Mutating a minibinder against a YdeI/OmpD-associated protein

A tryptophan on one of the target's helices was the most distinctive residue of the site, lying beside a phenylalanine in a greasy patch bordered by lysines and arginines. The target was a bacteriocin-protection protein of the YdeI/OmpD-associated family, and the binder was a three-helix minibinder of 65 residues. All structures and binding outcomes here came from computational prediction, and none was measured.

Target sequence: MAVDRPTIYFASQQDWEAWLEDNHEDSPGVWIKMAKKAAGIPSINHKEALEEALCFGWIDGQAKSLDEQYTLRMFTPRRARSTWSKINVGHIERLTNEGRVRPAGQREVDAAKADGRWDAAYSSQATIEVPEDFAQALKAKPEALTFFDSLTKTARWPFLFRLATIKKPETRTRRITQYVELLGEGKTLH

Starting design: SDEEDEIIQEAMEEYIYDEDFEGAIDYLQFQIDQTDDEEMLKFLKMMLKVVKESKEEYEKEEEEQ

This is the structural model for those sequences.
Amino acid sequence: MAVDRPTIYFASQQDWEAWLEDNHEDSPGVWIKMAKKAAGIPSINHKEALEEALCFGWIDGQAKSLDEQYTLRMFTPRRARSTWSKINVGHIERLTNEGRVRPAGQREVDAAKADGRWDAAYSSQATIEVPEDFAQALKAKPEALTFFDSLTKTARWPFLFRLATIKKPETRTRRITQYVELLGEGKTLH
Amino acid sequence: SDEEDEIIQEAMEEYIYDEDFEGAIDYLQFQIDQTDDEEMLKFLKMMLKVVKESKEEYEKEEEEQ
């Protein structure tokens, strides 16, 4: 049987905080109805929603467009052993310094520290890593490697994402060759 | 910002792992709908284009089997 999650509009961070205060222990989650920026409607935004969620041991999930004025973002309690991102570790550190983290949020932090998820998140990469075969191909062509290393994370991302989605080995090899040639010419994707 | 870019890239890694192209597209559209920052919009639209193109290529590989 599917989990039933209500859809709720919050005009402000304070309204969301009050809802969490009353519901964070008993609710399986909520779809927050957020106004799109173009709509010009008063609304909680994603940053505000995420910060309060983290304070109560909750996390964001799926997103879906509702209509021209609103989008939906799912927020749920963290599951046992859920993964922590480096970015969310940073958010929690700041929120802790501000005195905003609630007992439920602190329990999730303590659990992550106790079982190694916190340290793993802190040392993790925030972006797709360079796969070994692409790294070896870059090392074989110093001009391409030098140019690739000069790129921002944003400019590297299209190469890494496209490679990560290729299933066939011969397609992957061909694409790596093409990307190394492009990089050797000082060119980027897009 | 660099931190916002990293959050989005990390989310895309999760979608890639699950081979969930539809989820990746929905997520990027959500981010586009939530920002008025011109630089962020350019970044998000580039990512959306890449994801959609990768989905088409992935589906063609499936058909060739």
């Amino acid at each position: 049987m599917a989990v039933d999650r209500p859809t709720i509009y919050f005009a402000s961070q304070q309204d969301w905080e009050a809802w969490l205060e009353d519901n964070h222990e008993d609710s399986p989650g909520v779809w927050i109805k957020m106004a799109k920026k173009a709509a010009g409607i008063p609304s909680i935004n994603h940053k505000e929603a995420l910060e309060e969620a983290l304070c109560f041991g909750w996390i964001d999930g799926q997103a879906k467009s509702l209509d021209e004025q609103y989008t939906l973002r799912m927020f749920t309690p963290r599951r046992a052993r859920s993964t922590w991102s480096k970015i969310n570790v940073g958010h929690i550190e700041r929120l802790t310094n501000e005195g905003r983290v609630r007992p439920a949020g602190q329990r999730e932090v303590d659990a992550a520290k106790a079982d190694g998820r916190w340290d793993a998140a802190y040392s993790s990469q925030a972006t797709i890593e360079v796969p070994e075969d692409f790294a070896q191909a870059l090392k074989a062509k110093p001009e391409a490697l030098t140019f690739f290393d000069s790129l921002t994370k944003t400019a590297r991302w299209p190469f890494l994402f496209r490679l990560a989605t290729i299933k066939k080995p011969e397609t992957r090899t061909r694409r790596i060759t093409q990307y190394v040639e492009l990089l050797g010419e000082g060119k980027t994707l897009h | 910002s660099d931190e916002e870019d990293e959050i989005i890239q990390e989310a895309m890694e999760e979608y890639i792992y699950d081979e969930d192209f539809e989820g990746a597209i929905d997520y990027l559209q959500f981010q586009i709908d939530q920002t008025d920052d011109e630089e962020m919009l350019k970044f998000l639209k580039m990512m959306l284009k890449v994801v959609k193109e990768s989905k088409e290529e992935y589906e063609k590989e499936e058909e060739e089997q």

Step 1 changed Gln31 to His in the binder's second helix, where the glutamine had no lasting contact with the target. This binder was predicted to outperform the starting design. His31 grazed target His46 and Arg73, while binder Ile8 and Met12 gained contacts with target Trp157 and Phe161. The benefit may therefore have been partly indirect. This became the working design.

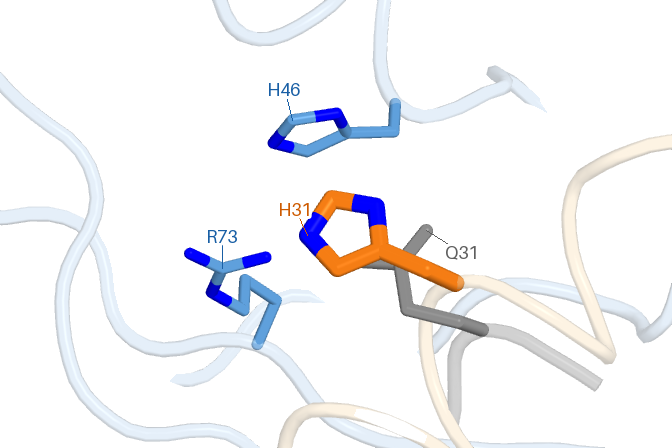
Gln31 to His, with the old side chain in gray, the new one in orange, and target His46 and Arg73 in blue. Each close-up shows one of several predicted models, with close polar atoms joined by dashes; the text goes by what most predictions agree on, which may be fewer bonds.

Step 2 changed Asp36 to His in a binder loop, where the aspartate rested against target Lys37. The modelled complex was likely looser than with the working design. Histidine touched the same lysine, so the cost plausibly came from removing a negative charge beside a positive one. Asp36 stayed.

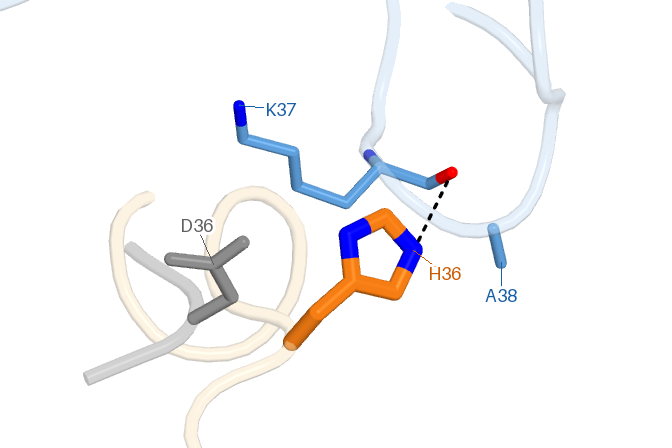
Asp36 to His, beside target Lys37 and Ala38.

Step 3 combined Asp5 to Leu, Phe30 to Gln and Gln65 to Glu. Asp5 had formed a salt bridge with target Lys153, Phe30 had nestled among target Met34, His46, Ala63, Thr71 and Arg73, and Gln65 had touched target Lys168. Together the mutations yielded a looser predicted binder and were dropped. The pose shifted, Leu5 only brushed target Thr154, and Glu65 held no contact. Gln30 hydrogen-bonded to Thr71 and Arg73, probably a poor trade for the ring's broad packing, although its effect was not isolated.

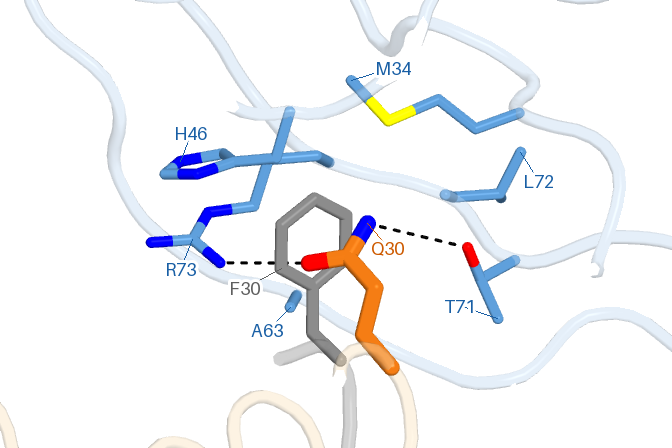
Phe30 to Gln, among target Met34, His46, Ala63, Thr71, Leu72 and Arg73.

Step 4 changed Glu6 to Tyr in the first helix. The glutamate had hydrogen-bonded to the backbone of target Lys86 and leaned on Ile87. The variant's computed binding was judged equivalent to the working design's, and it was not kept. Tyr6 lay against target Ser85 and Ile87, perhaps replacing the hydrogen bond with packing of similar worth.

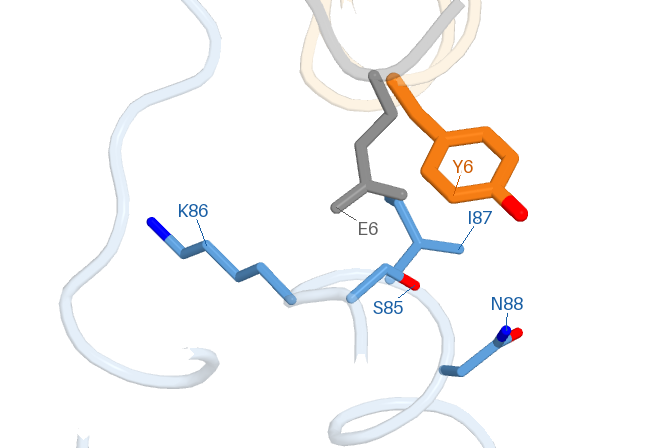
Glu6 to Tyr, near target Ser85, Lys86, Ile87 and Asn88.

Step 5 changed Glu57 to Trp in the third helix, where the glutamate formed a salt bridge with target Arg175. The interface was predicted to bind no differently, and Glu57 stayed. Trp57 only skimmed the arginine, suggesting that the salt bridge contributed little.

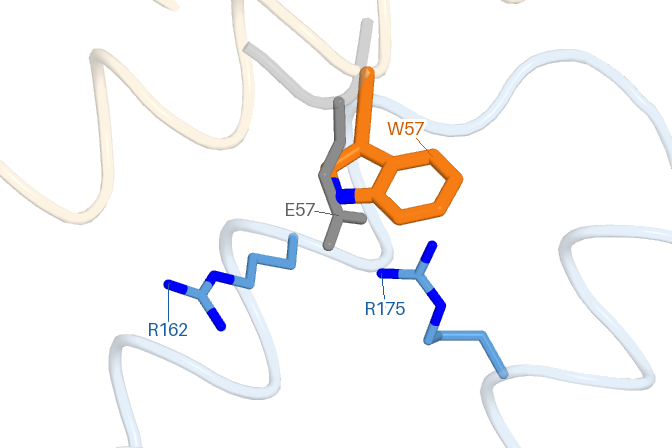
Glu57 to Trp, near target Arg162 and Arg175.

Step 6 changed Gln9 to Leu in the first helix, where the glutamine touched target Ala126. This binder was expected to bind more avidly than the working design, and replaced it. Leu9 settled against target Trp157, whose flat ring probably suited a nonpolar neighbor. Nearby contacts rearranged too: binder Ile8 left Trp157, and Glu6 took over from Asp5 in the salt bridge to target Lys153.

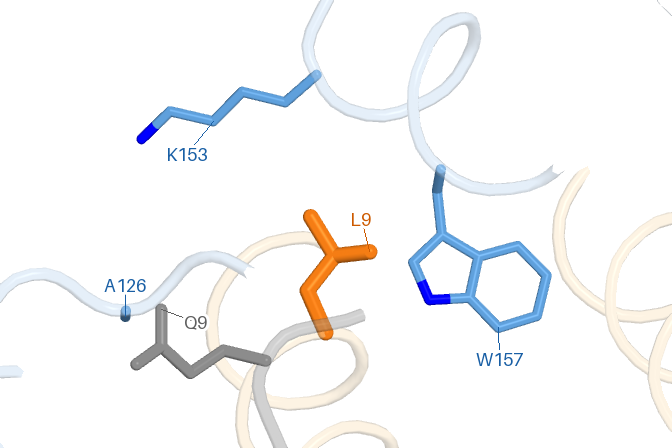
Gln9 to Leu, with the old binder laid onto the new pose, near target Ala126, Lys153 and Trp157.

Step 7 changed Met12 to Lys, one turn along the same helix, where the methionine also lay on target Trp157. This binder underperformed the working design in the prediction and was discarded. Lys12 instead touched target Ile128 and hydrogen-bonded to the backbone of Thr127. Those contacts apparently did not repay the loss of methionine's nonpolar cover over the tryptophan.

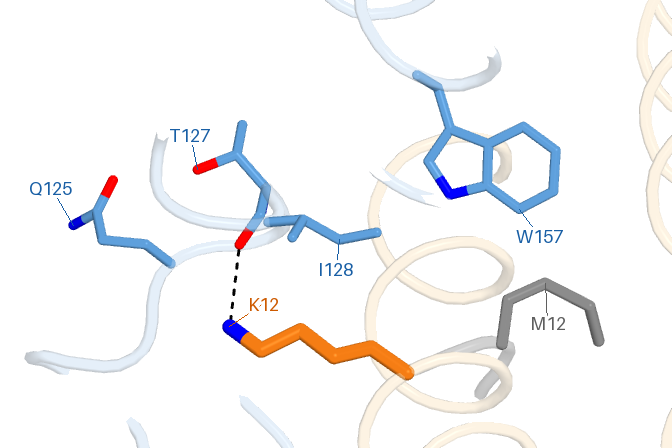
Met12 to Lys, near target Gln125, Thr127, Ile128 and Trp157.

Step 8 changed Glu57 to Ser, again replacing the partner of target Arg175. The modelled complex was likely no different from the working design's, so nothing was carried forward. Ser57 made no persistent contact, further evidence that this salt bridge was dispensable.

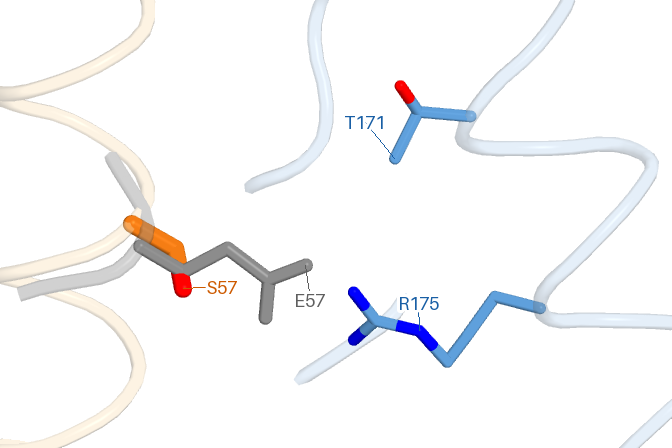
Glu57 to Ser, near target Thr171 and Arg175.

Step 9 combined Ile7 to Leu, Gln34 to Tyr and Glu62 to Leu. Ile7 had touched target Ile87, Gln34 had hydrogen-bonded to the backbone of target Ala35 and His46, and Glu62 had grazed target Lys167. The set yielded a far looser predicted binder and was dropped. Leu7 still met Ile87, Tyr34 kept only the Ala35 bond, and Leu62 was out of contact. Binder Phe30 lost target Leu72 and Arg73, and binder Asp33 lost its backbone hydrogen bond to target Lys37. The bulky tyrosine may have unsettled the second helix, but the mutations were not tested apart.

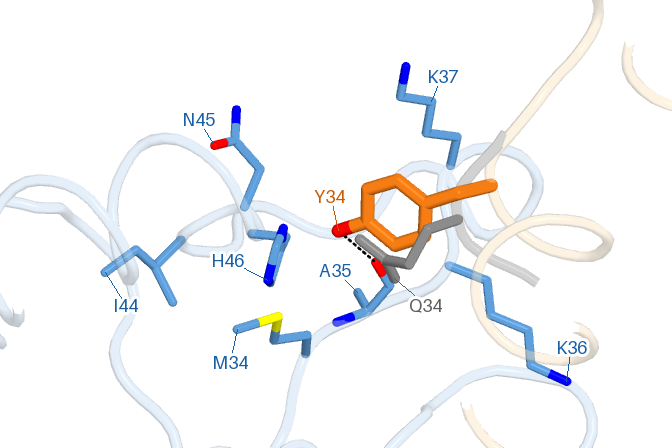
Gln34 to Tyr, near target Met34, Ala35, Lys36, Lys37 and His46.

Step 10 changed Tyr27 to Phe in the second helix, where the tyrosine lightly touched target Ala63 and Arg73. Compared with the working design, its computed binding was judged equivalent, and Tyr27 stayed. Phe27 made the same glancing contacts, so the hydroxyl seemed unimportant.

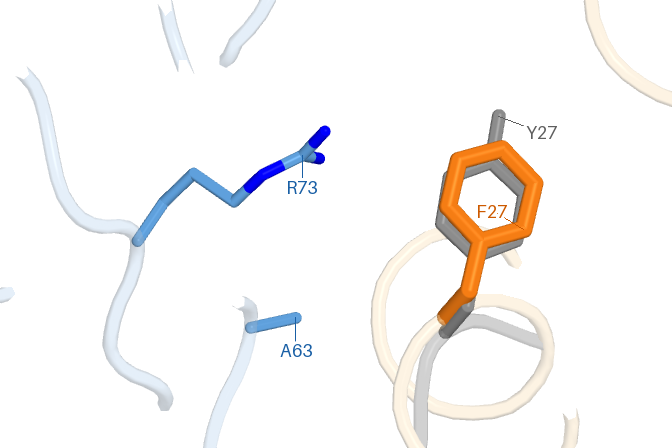
Tyr27 to Phe, near target Ala63 and Arg73.

Step 11 changed Glu10 to Phe in the first helix, where the glutamate sat against target Ala126. The interface was predicted to bind worse, and the mutation was dropped. Phe10 still met Ala126. Some contacts elsewhere disappeared, including a hydrogen bond from binder His31 to target Arg73, but step 10 had lost that bond without penalty. The contacts did not clearly explain this result.

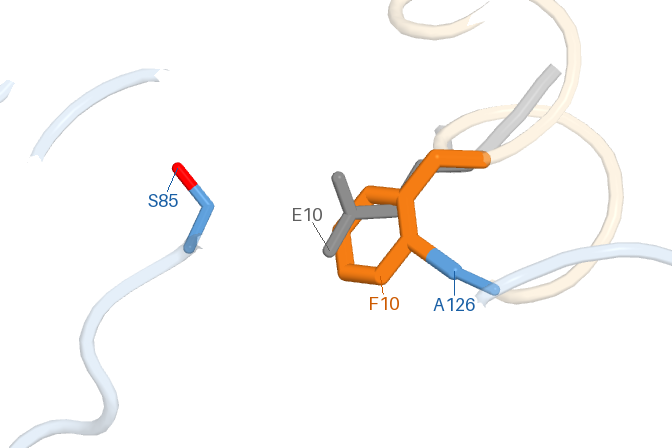
Glu10 to Phe, near target Ser85 and Ala126.

Step 12 combined Glu6 to Asp, Asp36 to Glu and Val51 to Leu. The old residues had contacted target Lys153, Lys37 and Phe161, respectively. This binder was expected to bind far less avidly than the working design and was set aside. All three partners were retained, Asp6 also reached target Ile87 and Ala126, and binder Phe30 lost target Leu72. Such small changes left the large drop unexplained, though leucine might have crowded Phe161.

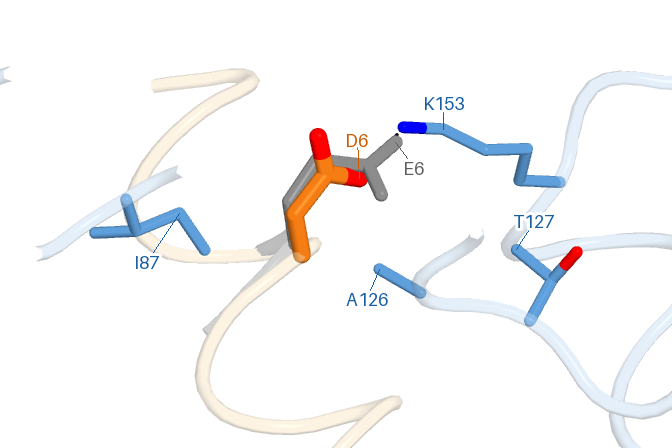
Glu6 to Asp, near target Ile87, Ala126, Thr127 and Lys153.

Step 13 combined Gln34 to Ser, Met46 to Thr and Glu61 to Tyr. Gln34 had bonded to the target backbone at Ala35 and His46, and Met46 had covered target Trp157, Pro158 and His190. Glu61 had lain along target Lys167 and Lys168, hydrogen-bonding to the former's backbone. This binder was predicted to underperform the working design by a wide margin and was discarded. Ser34 held no contact, Thr46 reached only His190, and Tyr61 touched both lysines without the hydrogen bond. Shortening two interface side chains probably hurt, though no single mutation could be blamed.

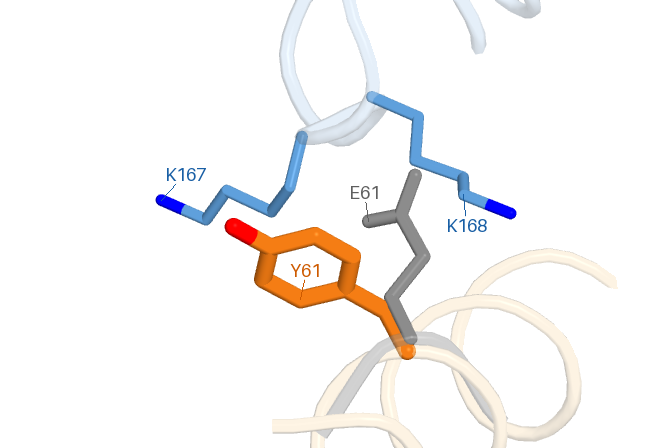
Glu61 to Tyr, with the old binder laid onto the new pose, beside target Lys167 and Lys168.

Step 14 combined Phe30 to Trp, Glu57 to Phe and Gln65 to Glu. Phe30 had contacted target Met34, His46, Ala63 and Thr71 through Arg73, Glu57 had paired with target Arg175, and Gln65 by then had no regular partner. The modelled complex was likely far looser than with the working design, which was retained. Phe57 met target Ile166 and Thr171, while neither Trp30 nor Glu65 stayed in contact. Since position 57 had tolerated other changes, the likeliest cause was that tryptophan did not fit where Phe30 had sat.

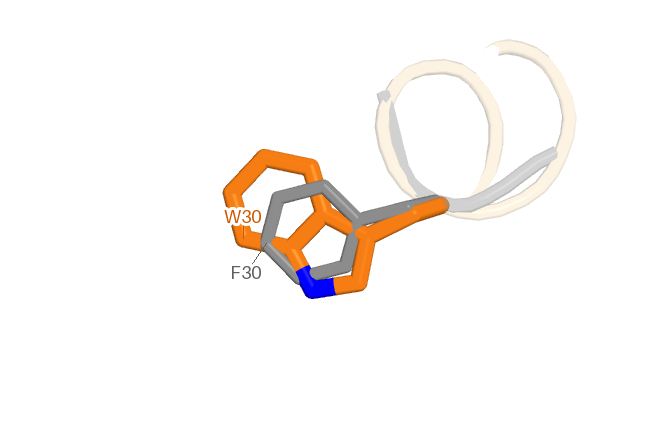
Phe30 to Trp, with the old binder laid onto the new pose and no target residue near enough to draw.

Step 15 combined Leu9 to Met, Glu14 to Lys and Gln34 to Met. Leu9 had rested on target Trp157, Glu14 had no stable contact, and Gln34 had bonded to the backbone of target Ala35 and His46. The mutations yielded a tighter predicted binder, which became the working design. Met9 spanned target Lys153, Thr154 and Trp157, binder Met34 lay against the target's own Met34 and Thr71, and Lys14 stayed free. The flexible methionines plausibly molded to these surfaces, but the gain belonged to the set as a whole.

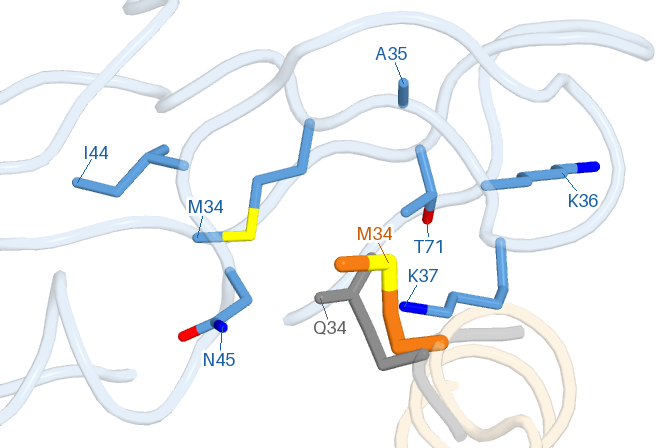
Gln34 to Met, near target Met34, Ala35, Lys36, Lys37 and Thr71.

The design from step 15 was the best overall and was predicted to bind far better than the start, with a confidently modelled interface. It carried Gln9 to Met, Glu14 to Lys, Gln31 to His and Gln34 to Met.

Final design: SDEEDEIIMEAMEKYIYDEDFEGAIDYLQFHIDMTDDEEMLKFLKMMLKVVKESKEEYEKEEEEQ

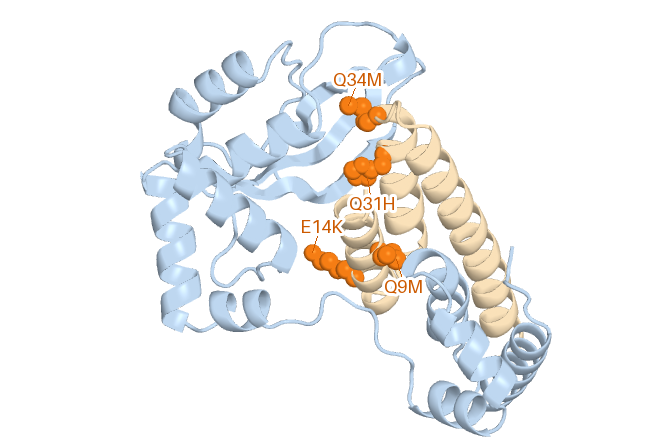
The whole final complex, with the target in pale blue, the binder in pale orange, and side chains that differ from the start as orange spheres.

The predictions favored a binder that covered two patches of this target with nonpolar side chains. Target Trp157 and Phe161 were met by binder Met9, Met12, Ile16, Met46, Met47, Val50 and Val51, and leucine was preferred to glutamine at position 9. The target strands around Met34 and Thr71 were best served by designs with phenylalanine at binder position 30, histidine at 31 and methionine at 34, the last supported only in combination.

Around these patches, binder Glu6, Glu19, Asp33, Glu53 and Glu64 paired with target lysines and an arginine, and aspartate was favored over histidine at position 36. Positions 6, 27 and 57 tolerated the single mutations tried, without gain. The predictions argued against lysine at 12 and phenylalanine at 10 and, less certainly because the evidence came from combined mutations, against replacing Phe30, shortening Met46, enlarging Val51, or putting tyrosine or serine at 34.